Biochemist: How does the starting design, a 70-residue minibinder, sit on its target, pseudouridine synthase B from Microsporidia?

Target: MKSLFNKVEISSSCCLGKKDKRDINKQLGYEVLEKNETYMVHRCKNKASLISLGGSAILFCLNRKYFPTIRYLEGHGGGFYEVFLDEGALEPLCRGADVMIPGVLKYKDLIKKGFEAGDTIVVRIIGKSIVAVGEAIVGLKDMEASSRGVGIEVYHRVGDGLYTERQL

Starting binder: GLAELRRMSWFELLEALAAALRQSSEAAERGDYDRARAMEERVAQILEFFREHYGMPDDSKLYRGRYVYQ

Predicted starting complex, target first:
């Protein structure tokens, strides 16, 4: 299995400052990071960063952009665009696949809110759980005009090191 | 076996799948190909259970990665 977080190898850690909390919440568009909680920042060898609460990773950062982890999303709802797949997605996602445009469109009628290229996308199995987090390569409206190519680049998925490492 | 899997919740099945995939990859990296194959057999068993009990279609062109490139 090849993915960004196949392994989680931390090179350094420090406390997250109050200014950084505010800036991260502003980027995310709501208060993911609570004022009265203490968070740690972990720099990884793969140049990603993780934000943790009590040893549990809740956000990851790529190129200064913050994304929720699957573990965070299991206990928290809302705030992120969702796309929907059936259980046929489990094997390819766990083996490192991205979601192609036709895959996103298969259940487009379940999508509640249109997104643009670059938006954070949460992938849910219909009637079940969230199984991946990634980024839209193409906006939803543009996907129908270009039915070929990657729709969602998946950064974090069930079965990767970030999912399996319950405590950092 | 199938009896074990039938007693598992959705989340227990996901955890079992994730564990088997990770253990297969780790074994292969260290050259323990017998263990890697045993873990891939476990993966296949869990995925067959998903197909039988959750109605999973095989439409590999919806995904790009190892599964799509096979």
């Amino acid at each position: 299995m090849k993915s960004l977080f196949n392994k989680v190898e931390i090179s350094s850690s420090c406390c997250l400052g109050k200014k950084d909390k505010r800036d991260i919440n502003k980027q995310l568009g709501y208060e993911v990071l609570e004022k009265n909680e203490t968070y740690m920042v972990h720099r990884c060898k793969n140049k990603a960063s993780l934000i943790s609460l009590g040893g549990s990773a809740i956000l990851f950062c790529l190129n200064r952009k913050y994304f929720p982890t699957i573990r965070y999303l299991e206990g928290h709802g809302g705030g992120f665009y969702e796309v929907f797949l059936d259980e046929g997605a489990l094997e390819p996602l766990c083996r490192g696949a991205d979601v192609m445009i036709p895959g996103v469109l298969k259940y487009k009628d379940l999508i509640k809110k249109g997104f643009e290229a670059g938006d954070t996308i949460v992938v849910r199995i219909i009637g079940k759980s969230i199984v991946a987090v990634g980024e839209a390569i193409v906006g939803l409206k543009d996907m129908e005009a270009s039915s070929r190519g990657v729709g969602i680049e998946v950064y974090h998925r069930v079965g990767d090191g970030l999912y399996t490492e319950r405590q950092l | 076996g199938l009896a074990e899997l039938r007693r598992m919740s959705w989340f227990e099945l996901l955890e079992a799948l994730a564990a088997a995939l990770r253990q297969s990859s780790e074994a292969a990296e260290r050259g323990d190909y017998d263990r890697a194959r045993a873990m891939e057999e476990r993966v296949a068993q869990i995925l067959e259970f998903f197909r039988e009990h959750y109605g999973m279609p095989d439409d590999s062109k919806l995904y790009r990665g190892r599964y799509v490139y096979q």

Structural biologist: All structures and binding changes here are computed, not measured. The binder's second helix lays W10 and L14 against target L90, A18 against target Y163, and L21 against target C94 and R95. Its third helix pairs E40 with target R95, and its tail loop forms backbone hydrogen bonds with target D98 and M100. Each step builds on the parent, the best design so far.

Biochemist: What does R22N+G65F do?

Structural biologist: Predicted affinity holds steady, so the parent stays. In the second helix, the shorter asparagine loses arginine's hydrogen bonds to target N6 and T164. In the tail, phenylalanine gains contact with target P92, R95 and their neighbours. Gain and loss may cancel.

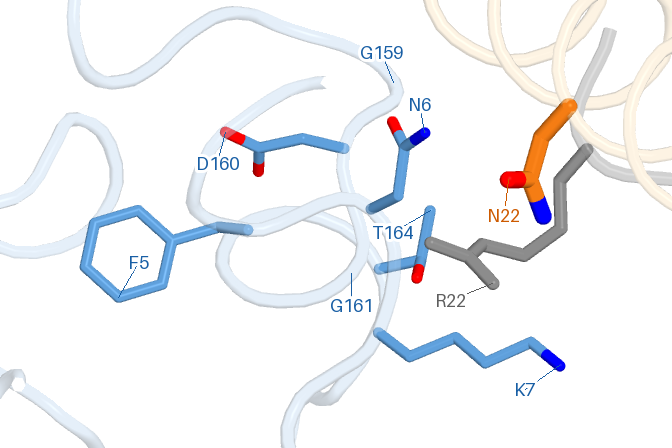
R22N near target N6, G159 and T164, with the old side chain gray, the new one orange and target residues blue. In every panel, a dashed line is a polar contact in that particular model; some don't hold up in repeat predictions, and the text doesn't count them.

Biochemist: And R64Y+G65P, both in the tail?

Structural biologist: The prediction is about level. Tyrosine loses contact with target V150 but keeps the backbone hydrogen bond to target D98, which needs no particular side chain. Proline, like glycine, only grazes target A97.

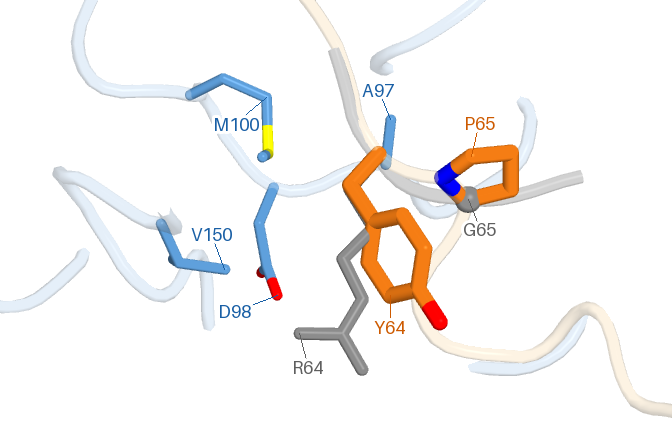
R64Y+G65P beside target A97, D98, M100 and V150.

Biochemist: What about M56N+Y63R?

Structural biologist: The modelled interaction is essentially unchanged. Binder residue 56 moves from target E87 and G88 to D86, while arginine gives up tyrosine's hydrophobic seat around target A89, P92 and V99. The binder shifts, and the contacts don't explain why these losses cost so little.

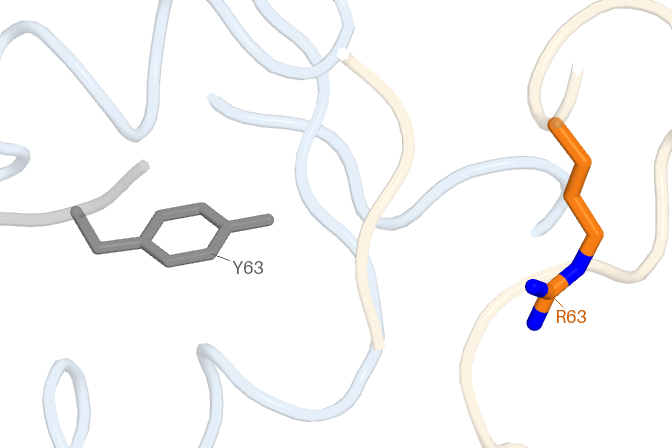
Y63R, with the old binder laid onto the new pose and no target residue close enough to draw.

Biochemist: How does E15Q+R22D fare in the second helix?

Structural biologist: Predicted affinity falls. Neutral glutamine loses the salt bridges to target R71 and R166 and the hydrogen bond to target Y163. Aspartate keeps none of arginine's contacts. Either loss could be responsible.

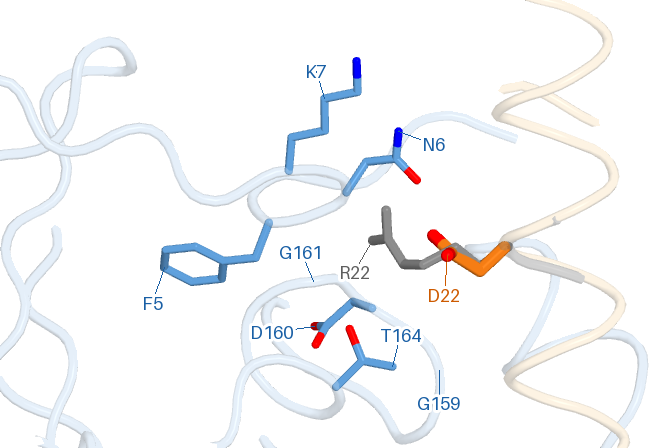
R22D near target N6, D160 and T164.

Biochemist: What happens with L21W+E40Q?

Structural biologist: It comes out behind in the prediction. Tryptophan retains leucine's contacts and adds a hydrogen bond to the backbone of target C94, but glutamine drops the salt bridge to target R95. The missing charge or the added bulk may outweigh that bond.

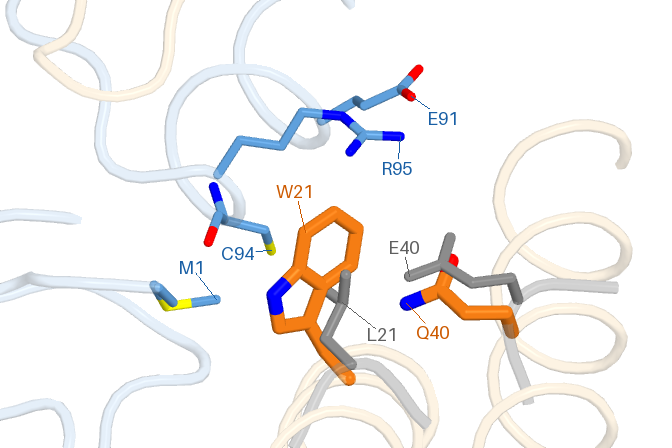
L21W+E40Q beside target E91, C94 and R95.

Biochemist: And L62S alone?

Structural biologist: Expected binding hardly moves. Leucine lies against target P102 and G103 and shares a backbone hydrogen bond with target M100, whereas serine makes no lasting contact. This parent apparently manages without that attachment.

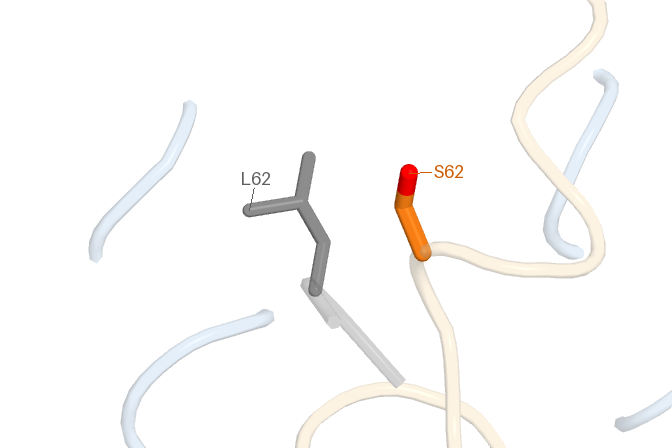
L62S, with the old binder overlaid on the new pose and no target residue within drawing range.

Biochemist: What about E29K+L62F?

Structural biologist: It roughly ties with the parent in the prediction. Phenylalanine keeps leucine's contacts and also reaches target K106. On the second helix, lysine turns a salt bridge with target K7 into a meeting of like charges, possibly offsetting that gain.

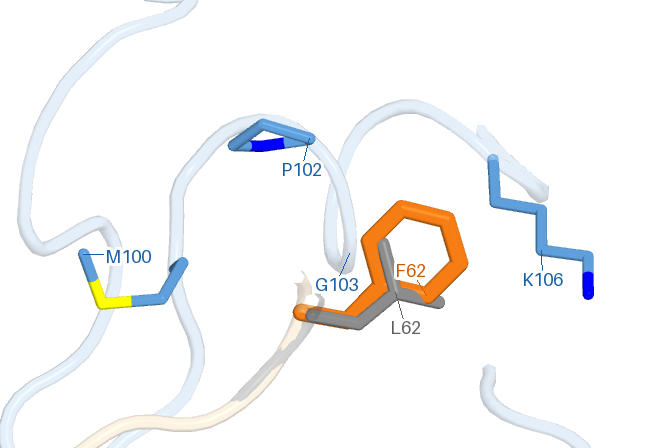
L62F beside target M100, P102, G103 and K106.

Biochemist: What does R66Y do in the tail?

Structural biologist: Predicted affinity rises, and this becomes the parent. Arginine only brushes target M1. With tyrosine the pose shifts, and binder Y66 takes over from L62, hydrogen bonding to the backbone of target M100 and covering target P102, G103 and K106. A broad ring plausibly suits that surface. Binder L14 also gains target V131 and V158.

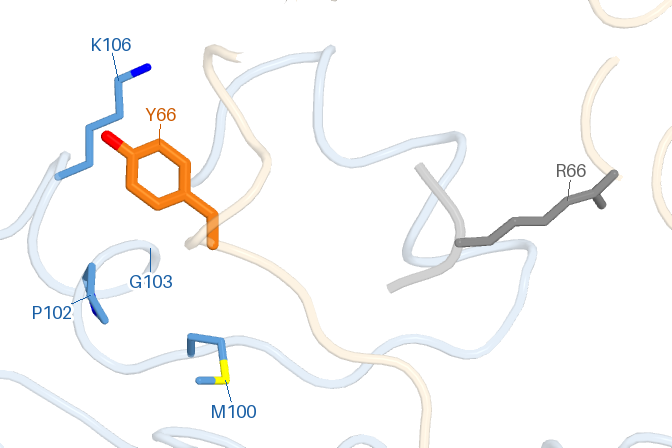
R66Y near target M100, P102, G103 and K106, with the old binder laid onto the new pose.

Biochemist: How about R22F+P57V?

Structural biologist: The modelled interaction gets stronger, and both replacements carry forward. Phenylalanine trades arginine's hydrogen bonds to the target backbone for a resting place on target G161 and T164. In the tail, valine loses proline's contact with target D86 but may free the backbone. Their effects can't be separated.

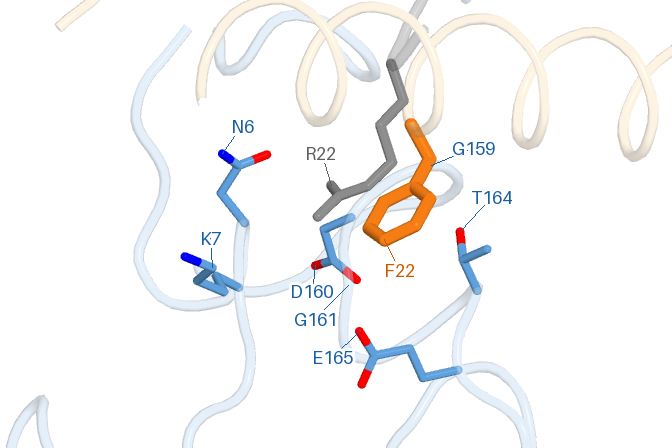
R22F near target N6, G159, G161 and T164.

Biochemist: And A18L+E29T?

Structural biologist: This is expected to be a much weaker binder. Leucine reaches beyond alanine's partners to target C94 and G159, but binder L14 loses target V131 and V158, and binder E15 loses its bridge to target R71. That suggests crowding along the helix. Threonine also gives up glutamate's bonds to target N6 and K7.

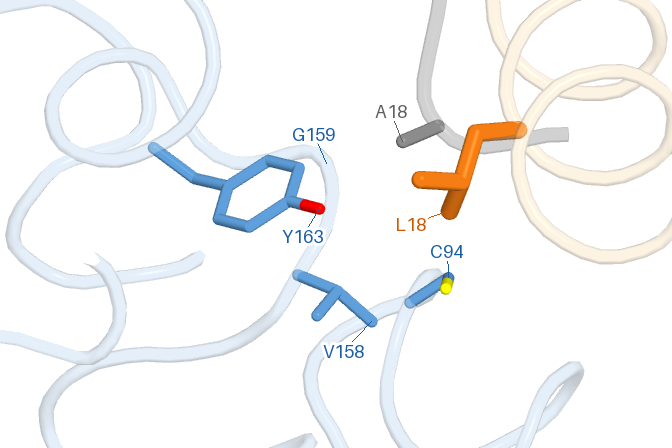
A18L among target C94, V158, G159 and Y163.

Biochemist: What comes of G65I+Y69K?

Structural biologist: Predicted affinity falls sharply. In this parent, binder Y69 spreads across target P92, R95, G96 and A97. Lysine holds none of them, and its charge may be unwelcome near that arginine. Isoleucine, replacing a flexible glycine with little contact, picks up only target A97.

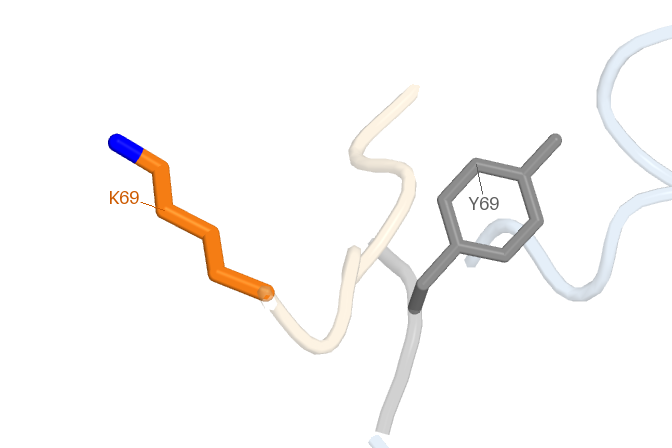
Y69K, with the old binder superposed on the new pose and no target residue near enough to show.

Biochemist: What about F22R+V68F?

Structural biologist: It comes out far behind in the prediction. Arginine regains its hydrogen bonds to the backbone of target N6 and G159. In the tail, phenylalanine loses valine's backbone bond to target D98 and its contact with target M100, perhaps because the ring doesn't fit there.

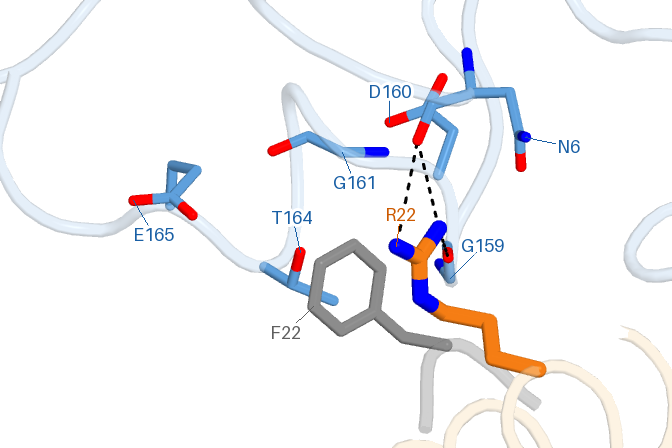
F22R near target N6, G159, G161 and T164.

Biochemist: And E29D?

Structural biologist: Predicted affinity stays about the same, and the parent is kept. The shorter acid loses a hydrogen bond to target N6 but preserves the salt bridge to target K7.

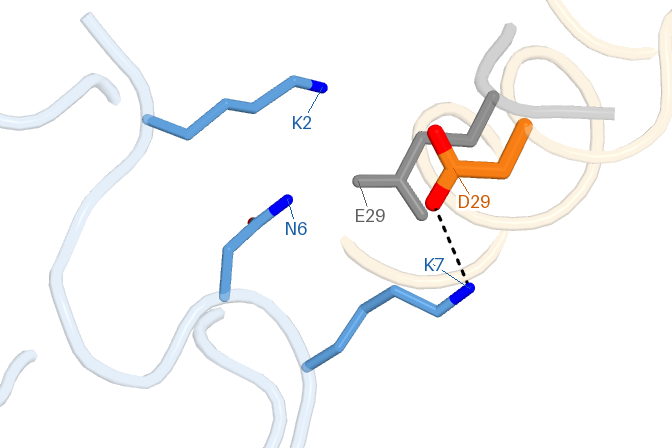
E29D beside target K2, N6 and K7.

Biochemist: How does Y67E fare?

Structural biologist: The modelled interaction gets weaker. Tyrosine rests on target A89 and P92, a nonpolar surface that probably suits a charge poorly, and glutamate merely skims target R95. The pose shifts too, with binder L62 displacing Y66 at target M100, P102 and G103.

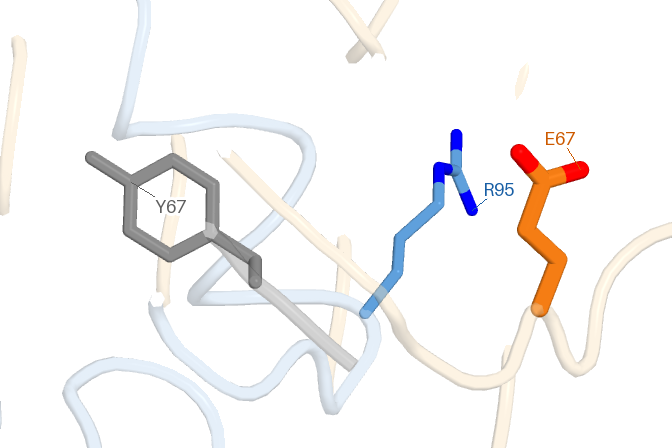
Y67E near target R95, with the old binder laid onto the new pose.

Biochemist: What does L21I+F22R do?

Structural biologist: It comes out ahead in the prediction and becomes the parent. Isoleucine keeps target C94 and R95 and adds E91, while binder L17 gains target L90. Arginine again swaps the ring's contacts for hydrogen bonds to the target backbone. Since F22R also appears in a losing pair, a better fit of isoleucine is plausible, though no step isolates it.

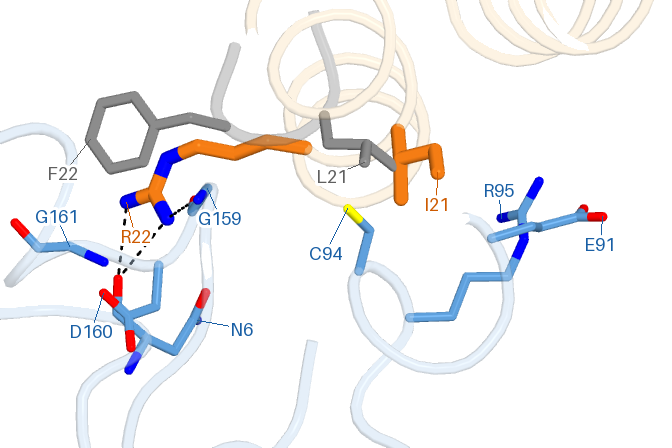
L21I+F22R near target N6, E91, C94, R95 and G159.

Biochemist: And W10K+Y66I?

Structural biologist: Predicted affinity falls steeply, and the binder can't be placed reliably enough to describe new contacts. In the parent, W10 nestles among target E87, L90, I125 and K128, and Y66 covers target P102 and G103. Removing both rings may loosen helix and tail together.

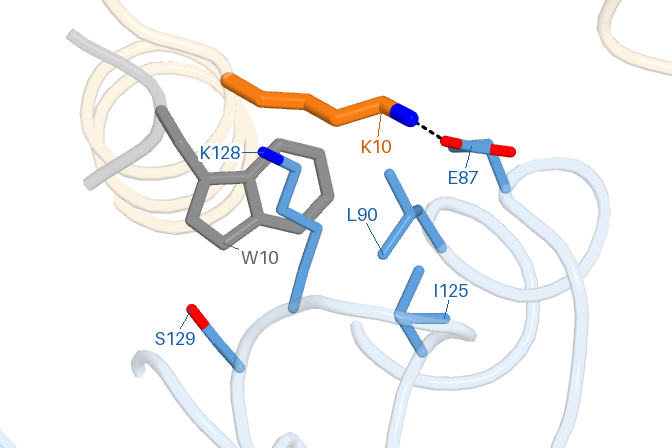
W10K with target E87, L90, I125, K128 and S129.

Biochemist: What happens with E15L+Y67Q?

Structural biologist: This is expected to be a stronger binder, and it becomes the parent. Leucine gives up the salt bridges to target R71 and R166 for light contact with target V158 and Y163. Glutamine leaves tyrosine's patch and just reaches target R95. Those contacts alone don't explain the gain, but the pose shifts: binder F11 gains target V158, binder W10 hydrogen bonds to target E87, and binder L62 replaces Y66 at target M100. The benefit may lie in that rearrangement.

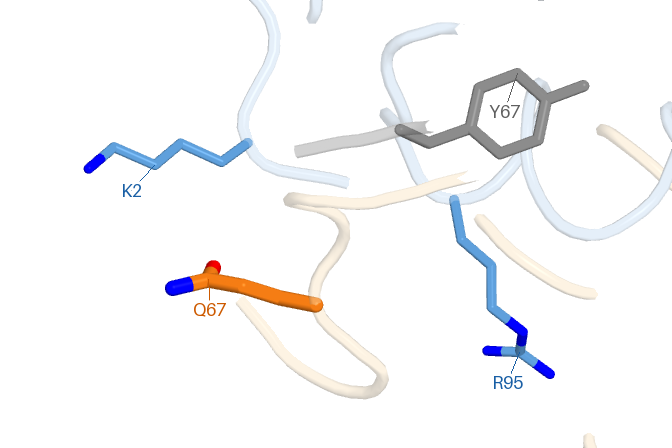
Y67Q near target K2 and R95, with the old binder overlaid on the new pose.

Biochemist: How about K61F?

Structural biologist: Modelled binding is much the same, so the parent stays. Either side chain at this tail position only grazes target M100, leaving a ring little to bury.

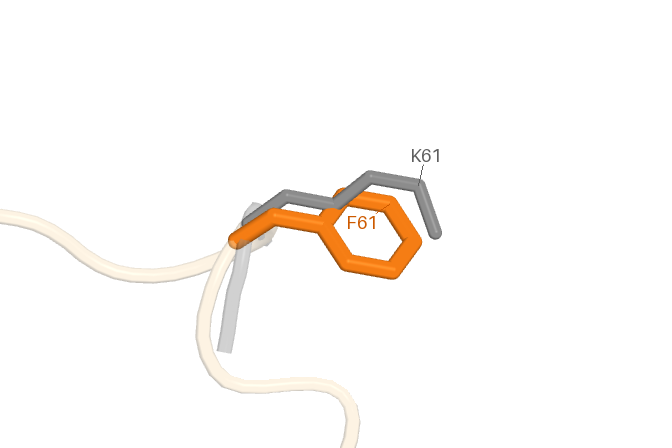
K61F, with no target residue close enough to draw.

Biochemist: And L15S+L62T?

Structural biologist: The modelled interaction gets much weaker. Serine loses the light contact with target V158 and Y163. Threonine keeps target G103 but loses target P102 and the backbone bond to M100. L62S is tolerated in the starting design, so either binder position 15 drives this drop or L62 matters more in this parent.

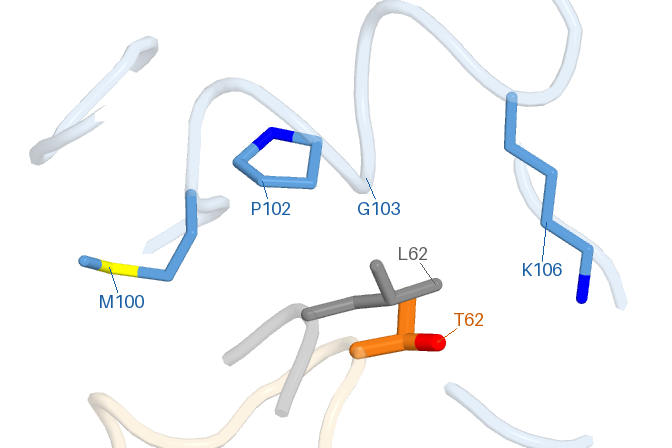
L62T beside target M100, P102, G103 and K106.

Biochemist: Which design ranks highest overall?

Structural biologist: The one carrying E15L+L21I+P57V+R66Y+Y67Q. It comes out far ahead of the start in the prediction, with a confidently modelled interface.

Its sequence: GLAELRRMSWFELLLALAAAIRQSSEAAERGDYDRARAMEERVAQILEFFREHYGMVDDSKLYRGYQVYQ

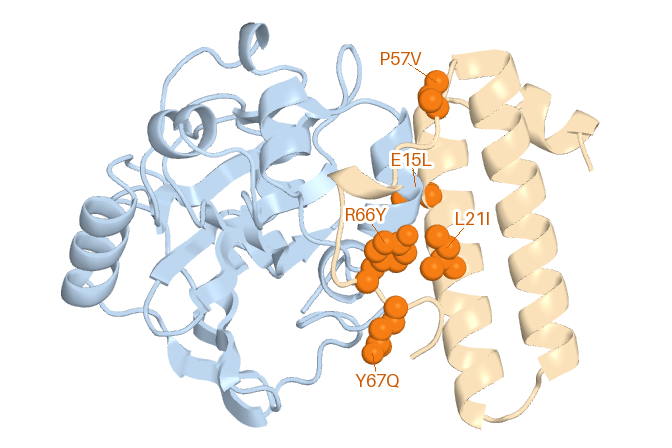
The final complex, with the target pale blue, the binder pale orange and side chains that differ from the start as orange spheres.

Biochemist: So what does this target want from a binder?

Structural biologist: The predictions favor a hydrophobic helical face: binder W10, L14, L17 and F50 around target L90, binder F11 on target V158 and Y163, and binder I21 against target C94 and R95. The best design also keeps a small alanine at 18, leucine at 15, an arginine at 22 bonding to the target backbone, and an acid at 40 facing target R95.

In the tail, they favor backbone hydrogen bonds to target D98 and M100, flanked by nonpolar or aromatic side chains covering target P92 and P102. Which residues do this depends on the pose. In the best design, binder L62 and R64 make the bonds, with L62, Y63 and Y66 providing the cover.

They disfavor glutamate at binder position 67. On the less certain evidence of paired replacements, they also argue against bulk at 18, 21 or 68, lysine at 10 or 69, losing the ring at 66 or the acid at 40, aspartate at 22, and small polar residues at both 15 and 62.